# Mutational analysis of a minibinder against Imm1

The target was the immunity protein Imm1 from Clostridium.

Target sequence: MDFSSLVLMEVDPKDKKFLRELGSYEVSQGAEYITKFYCDGSDIFINFQTDRDVEDWEYSAIFYVFSKEAFANNGYKIEDKDDEYNPSWIVSFPYTEDREEIQKNLDLIGEIIESSLKDAYKEILGKEEEYK

Starting binder sequence: GLTEEEAEEKLEELRQEMYEVLDGIMEDYGIDVNATEKVKAFYAELKTYIDSMVNNFDPKVYPDPEELERQMRELVDVVDERIREMVEVALANQ

Predicted structure:
Amino acid sequence: MDFSSLVLMEVDPKDKKFLRELGSYEVSQGAEYITKFYCDGSDIFINFQTDRDVEDWEYSAIFYVFSKEAFANNGYKIEDKDDEYNPSWIVSFPYTEDREEIQKNLDLIGEIIESSLKDAYKEILGKEEEYK
Amino acid sequence: GLTEEEAEEKLEELRQEMYEVLDGIMEDYGIDVNATEKVKAFYAELKTYIDSMVNNFDPKVYPDPEELERQMRELVDVVDERIREMVEVALANQ
């Protein structure tokens, strides 16, 4: 399985401006969905979105069917990010200086992202008329 | 502030500049990026690092164009320094 290198970037909590890089991590499952990986000093954030451009009807359909349950069950916060071209979300969890713990959370979140979006794609099949 | 299209243009400009920095560093250290499969893989890893830095950067949070340009310049400097460190570690481990 191919791995991607993903930099954890620290940003200022007030204005989200870049401060420094905190380290590099590896991700395999779910890498194609992840768009940002950053820390505001207190929490780590992962932005993710669909791995392709969606049609207008798909945008609403995917947001409606997408399940946040797996994230919540593992103690992660997740919110919709509805100001992007494609359906997007932000996942967060507390920052620690334990690199191994961060890597473990990143791996699990990547798995959940992949399964949750694939499930959403499957769920909307044949539903175009419902969301037009 | 920047539109989404303008932000994407800035990010692509930044990416290309960072690739040029990477290639300059490889030349500075006398590394032929096509020499071996191990060197090719390492070079690809450095490009992935660049892509992650670029994709993480958000030009839209910098409403002042002068500040944005300064920050982009600083980011290139951070990448330059970090890549040189990674190259030196890789050479020391051979």

All structures and effects described here were predicted by computation and judged at the interface, not measured.

## 1. N55D and V61Q

Predicted binding fell sharply after the double mutation N55D and V61Q. In the starting design, which served as the first baseline, the backbone of N55 on helix 2 hydrogen-bonded to target K36, and the loop residue V61 rested against target K16 and K17. The mutant could not be placed reliably on the target, so its contacts were unknown and the two mutations could not be separated here. Neither was kept.

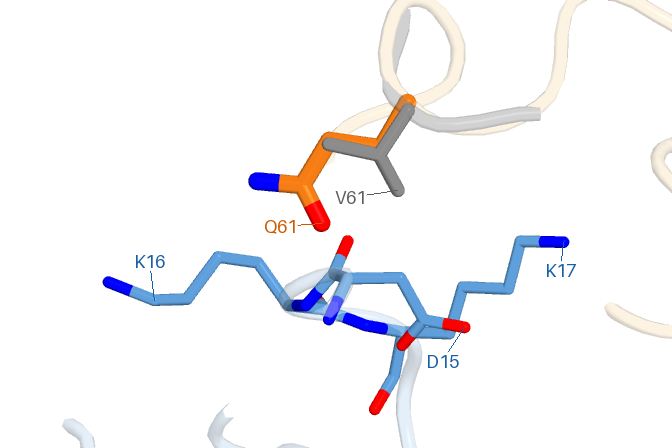
V61Q laid onto the baseline pose near target D15, K16 and K17, with the old side chain gray, the new one orange and the target's residues blue. Dashes in these pictures mark polar contacts in a single prediction; the text goes by what most predictions agree on, which may be fewer bonds.

## 2. V78Y

V78Y, on helix 3, was predicted to disfavor complex formation. Valine had only grazed target E21, whereas tyrosine lay against target F18 and E21 and hydrogen-bonded to the latter. Binder M53 and Q71 also gained contacts, but S52 lost its packing against target L6, and V61 and Y62 lost theirs against target K17. The large ring may have made its own contacts at the expense of the fit elsewhere. The baseline was retained.

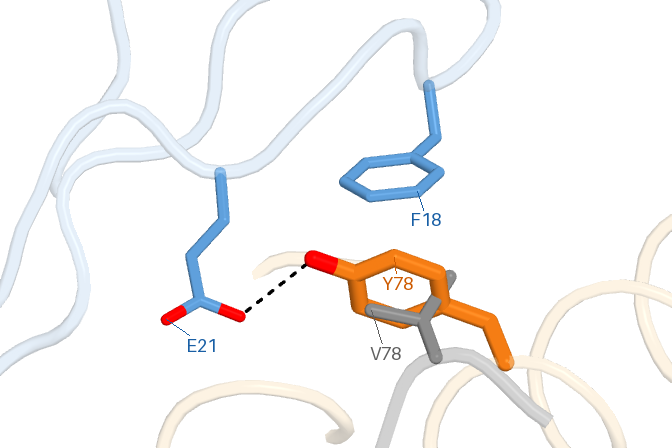
V78Y beside target F18 and E21.

## 3. V61R

V61R yielded a much looser predicted binder than the baseline and was discarded. The compact valine had packed against target K16 and K17, but with arginine no dependable bound arrangement emerged. A long, positive side chain would plausibly be unwelcome beside these lysines, although the loss of valine's shape could have mattered as much as the charge.

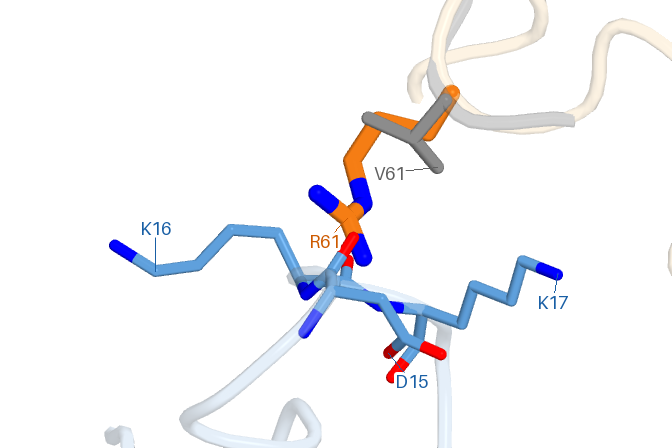
V61R superimposed on the baseline pose, with target D15, K16 and K17.

## 4. Y62F and D77E

After Y62F and D77E, modelled binding was greatly reduced. In the binder's loop, Y62 had packed against target K17 and hydrogen-bonded to the backbone of target F18. Phenylalanine, which lacks the hydroxyl, touched target K16 and K17 but made no such bond, and binder V61 lost contact with K17. Position 77, on helix 3, had no consistent partner in either form. The missing hydrogen bond was the likelier cause, though neither mutation was tested alone. Both were dropped.

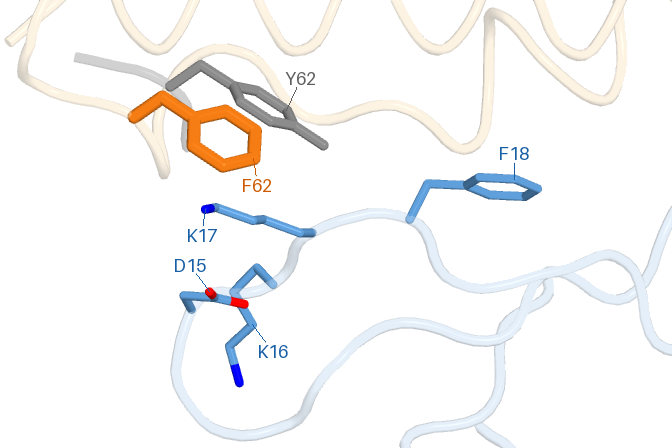
Y62F among target D15, K16, K17 and F18.

## 5. V61Q

V61Q on its own was predicted to disfavor complex formation strongly, and it was not kept. As with mutant 1, no reliable complex was obtained, so this mutation was sufficient for a large loss without N55D. Because neutral glutamine fared as poorly as arginine, charge repulsion could not be the whole explanation. A small nonpolar group probably suited the hydrocarbon stems of target K16 and K17 better.

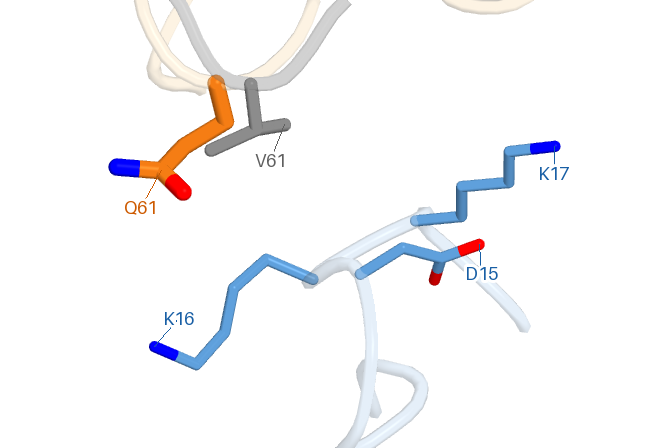
V61Q near target D15, K16 and K17.

## 6. N56Y

Introducing N56Y into helix 2 gave a binder expected to be far looser than the baseline. N56 had hydrogen-bonded to the backbone of target V7 and F37 while packing against target M9 and F37. An asparagine amide can both donate and accept hydrogen bonds at short reach, an arrangement that the much larger tyrosine presumably could not reproduce. The mutant's position on the target remained uncertain, and asparagine was retained.

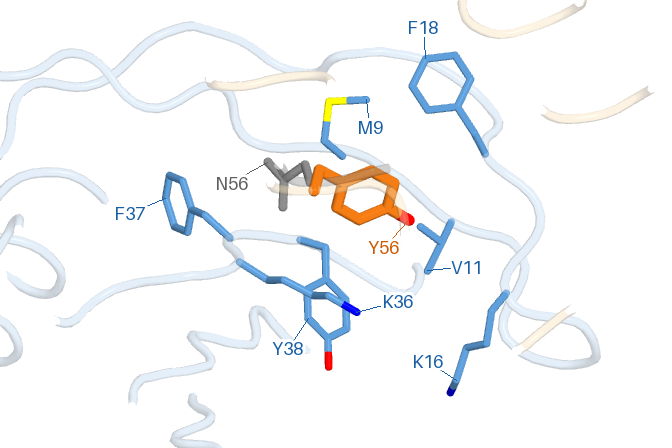
N56Y with surrounding target residues, including M9, K36, F37 and Y38.

## 7. V61W

Computed binding dropped steeply after V61W. Where valine had met target K16 and K17, tryptophan met target V11, K16 and Y38, and the binder shifted. New interactions appeared, including a salt bridge from binder K60 to target E84, but binder Y62 lost both its packing against target K17 and its bond to the backbone of target F18. Hydrophobicity alone therefore seemed insufficient at position 61, where every replacement had been larger than valine. The baseline stood.

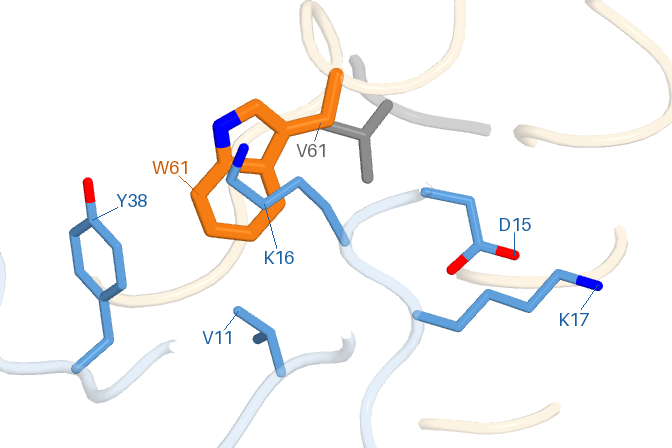
V61W with target V11, D15, K16, K17 and Y38.

## 8. E67P

E67P, on helix 3, made complex formation less favorable in the prediction and was set aside. The glutamate had formed a salt bridge with target K17, whereas proline had no lasting contact with the target. Losing the charge pair was the simplest explanation, although proline's tendency to disturb helices might have contributed.

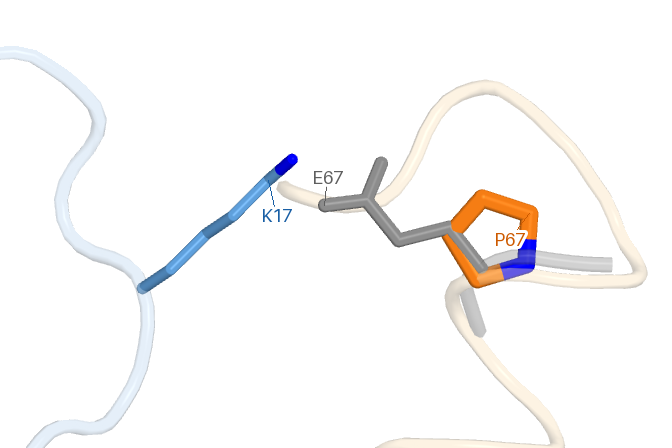
E67P opposite target K17.

## 9. M86K

M86K yielded a much tighter predicted binder. Methionine at this helix 3 position had not consistently reached the target, but lysine hydrogen-bonded to target S24. Binder Y49 also came to rest on S24, and binder T48 exchanged its packing against target S5 for a hydrogen bond to that residue's backbone. A long side chain with a polar tip apparently helped seat the binder on these serine-bearing strands, even though binder M53 lost contact with target M9 and binder E45 now lay near the like-charged target E26. This mutant became the baseline.

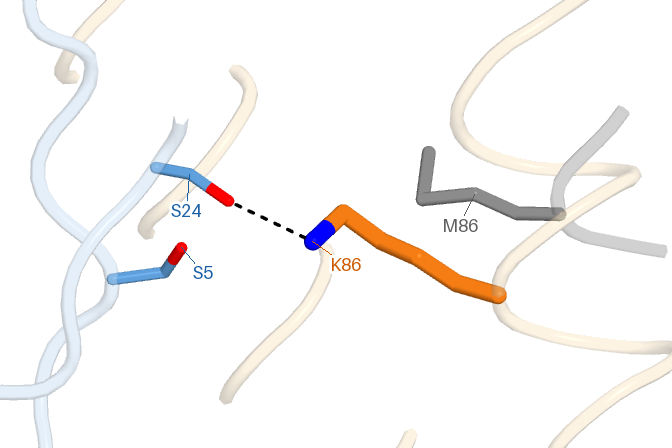
M86K alongside target S5 and S24.

## 10. V78I

Predicted binding improved after V78I. Valine had scarcely reached target E21, whereas isoleucine, larger by one carbon, packed against the aromatic target F18. Unlike tyrosine in mutant 2, it cost no contacts elsewhere, which suggested that the site had room for a modest hydrophobic extension but not for a bulky ring. V78I joined M86K in the baseline.

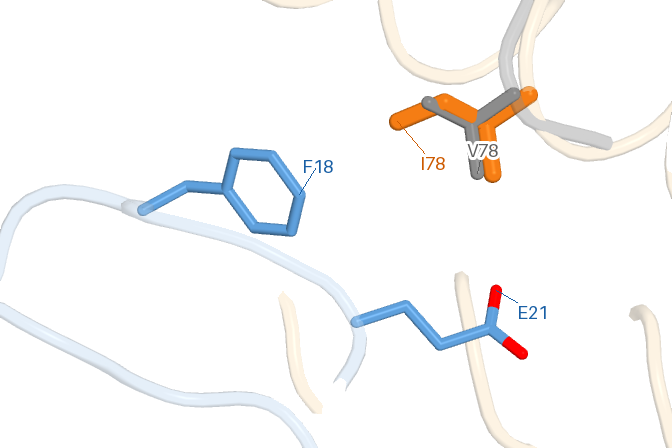
V78I beside target F18 and E21.

## 11. E45F and Q71T

E45F and Q71T together were predicted to favor complex formation. On helix 2, E45 had touched target F3 and E26, bringing negative charges together. Phenylalanine removed that pairing and spread across target F3, S4, S5 and E26. On helix 3, position 71 packed against target F18 both before and after the change.

Elsewhere, binder Y49, E67 and E74 gained packing against target S5, K17 and F18, respectively, while Y49 lost its packing against target E21. Relief of repulsion and broader coverage at position 45 offered a plausible explanation, but neither mutation was isolated. Both were carried into the baseline.

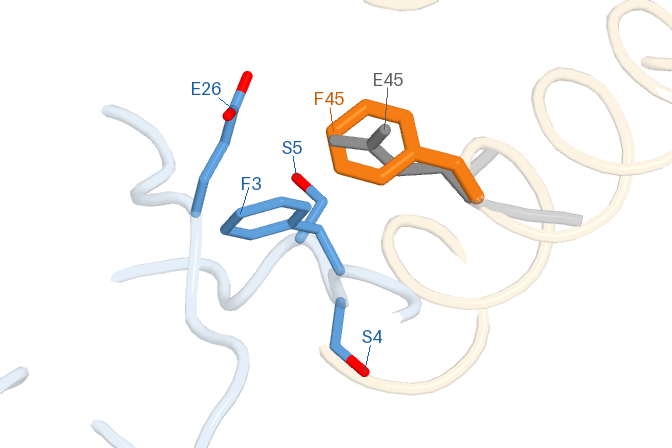
E45F with target F3, S4, S5 and E26.

## 12. M53R

Applied to this baseline, M53R produced a far looser modelled binder. Methionine on helix 2 had lain against target V7 and E21. Arginine kept those contacts, reached target M9 and formed a salt bridge with E21. However, binder T71 and E74 lost contact with target F18, as did binder I78 with target E21. The salt bridge probably did not repay the cost of placing a large charged group among nonpolar side chains and disturbing the packing of helix 3. Methionine was retained.

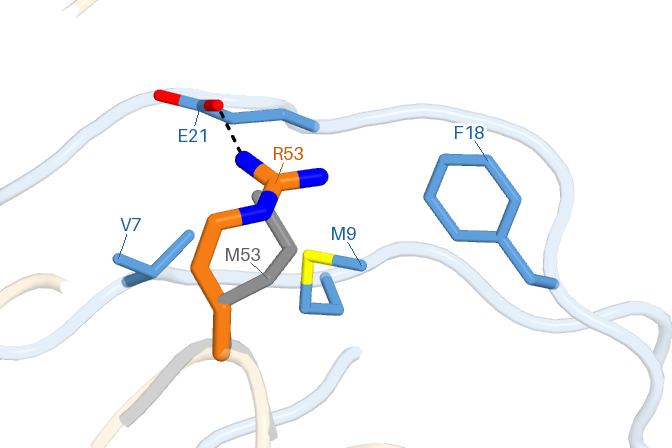
M53R among target V7, M9, F18 and E21.

## 13. F42L and T48S

Computed binding was essentially unchanged after F42L and T48S, both on helix 2. Neither phenylalanine nor leucine at position 42 engaged the target steadily. Serine at position 48 reproduced threonine's packing against target S4 and its hydrogen bond to the backbone of target S5, consistent with the shared hydroxyl mattering more than the methyl group. The pair was not adopted.

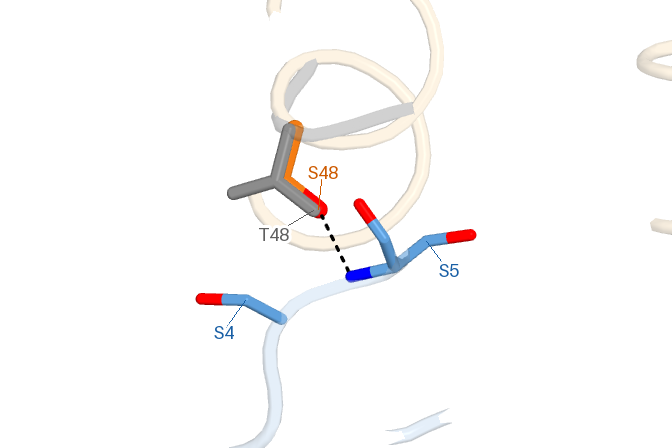
T48S next to target S4 and S5.

## 14. F45Y

F45Y was predicted to leave complex formation largely unaffected. Tyrosine covered target F3, S4, S5 and E26 just as phenylalanine had and added a hydrogen bond to E26, while binder K86 gained one to target S5. These bonds brought no evident advantage, perhaps because they merely replaced bonds to water. The baseline kept F45.

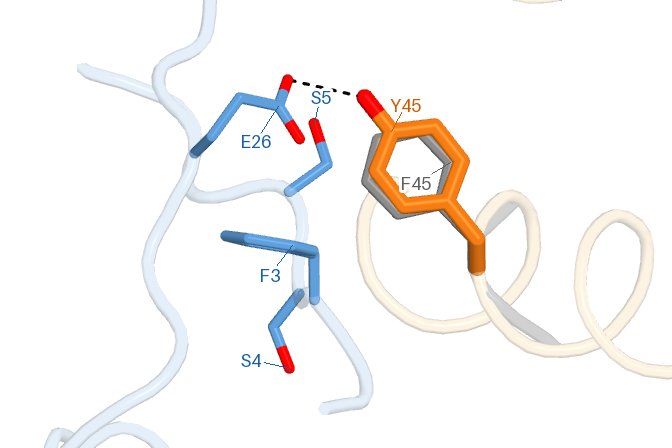
F45Y with target F3, S4, S5 and E26.

## 15. E67D

E67D yielded a binder of about the same predicted strength as the baseline and was not carried forward. The shorter aspartate lost glutamate's packing against target K17 but preserved the salt bridge. Read alongside E67P, this suggested that the negative charge counted for more than the length of the side chain.

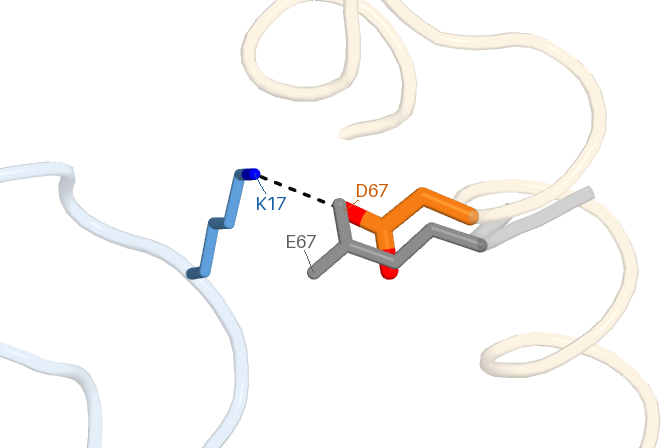
E67D opposite target K17.

## 16. F45Y and E67D

With F45Y and E67D combined, predicted binding stayed near that of the baseline. The contacts repeated those of the single mutants: binder Y45 and K86 gained hydrogen bonds to target E26 and S5, respectively, and binder D67 kept only the salt bridge to target K17. The two conservative mutations showed no sign of reinforcing each other, and neither was adopted.

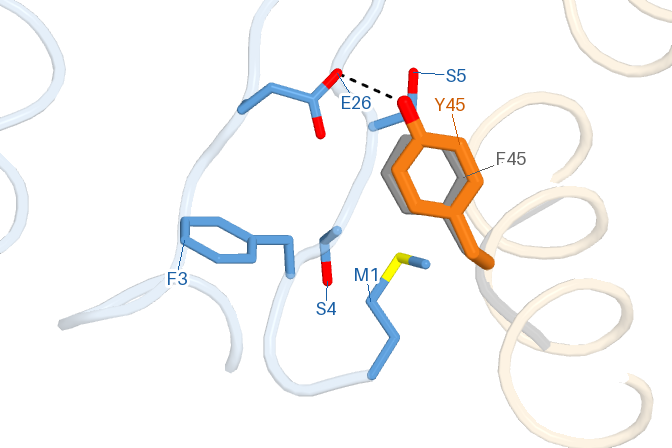
F45Y in the double mutant, with target M1, F3, S4, S5 and E26.

## The final design and the preferences of Imm1

The best design overall was mutant 11, which carried E45F, Q71T, V78I and M86K. Its interface was modelled with confidence, and its predicted binding was far better than that of the starting design.

Final binder sequence: GLTEEEAEEKLEELRQEMYEVLDGIMEDYGIDVNATEKVKAFYAFLKTYIDSMVNNFDPKVYPDPEELERTMRELVDIVDERIREKVEVALANQ

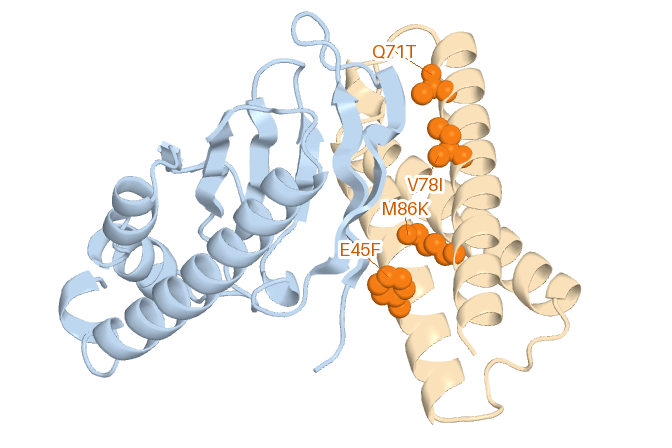
The whole final complex, with the target pale blue, the binder pale orange and the side chains that differ from the start as orange spheres.

Along binder helix 2, the predictions favored small polar side chains able to bond to the target's strand backbone: threonine or serine at 48, serine at 52 and asparagine at 56. Around them lay an uncharged aromatic ring at 45, facing target F3 and E26, and Y49 and M53, covering target V7. In the binder's loop, they favored a compact valine at 61 and probably the tyrosine hydroxyl at 62.

On helix 3, the favored arrangement had an acidic residue at 67 opposite target K17, a medium-sized aliphatic residue at 78 joining T71, E74 and L75 around target F18, R82 paired with target E21, and lysine at 86 reaching target S24. The roles of binder Y49, S52, E74, L75 and R82 rested on modelled contacts alone, since none was mutated.

The predictions argued against larger residues at 61, tyrosine at 56 or 78, arginine at 53 and proline at 67. More generally, they favored added contacts that left the neighboring interface largely intact over new bonds gained at the expense of packing around target K17 and F18.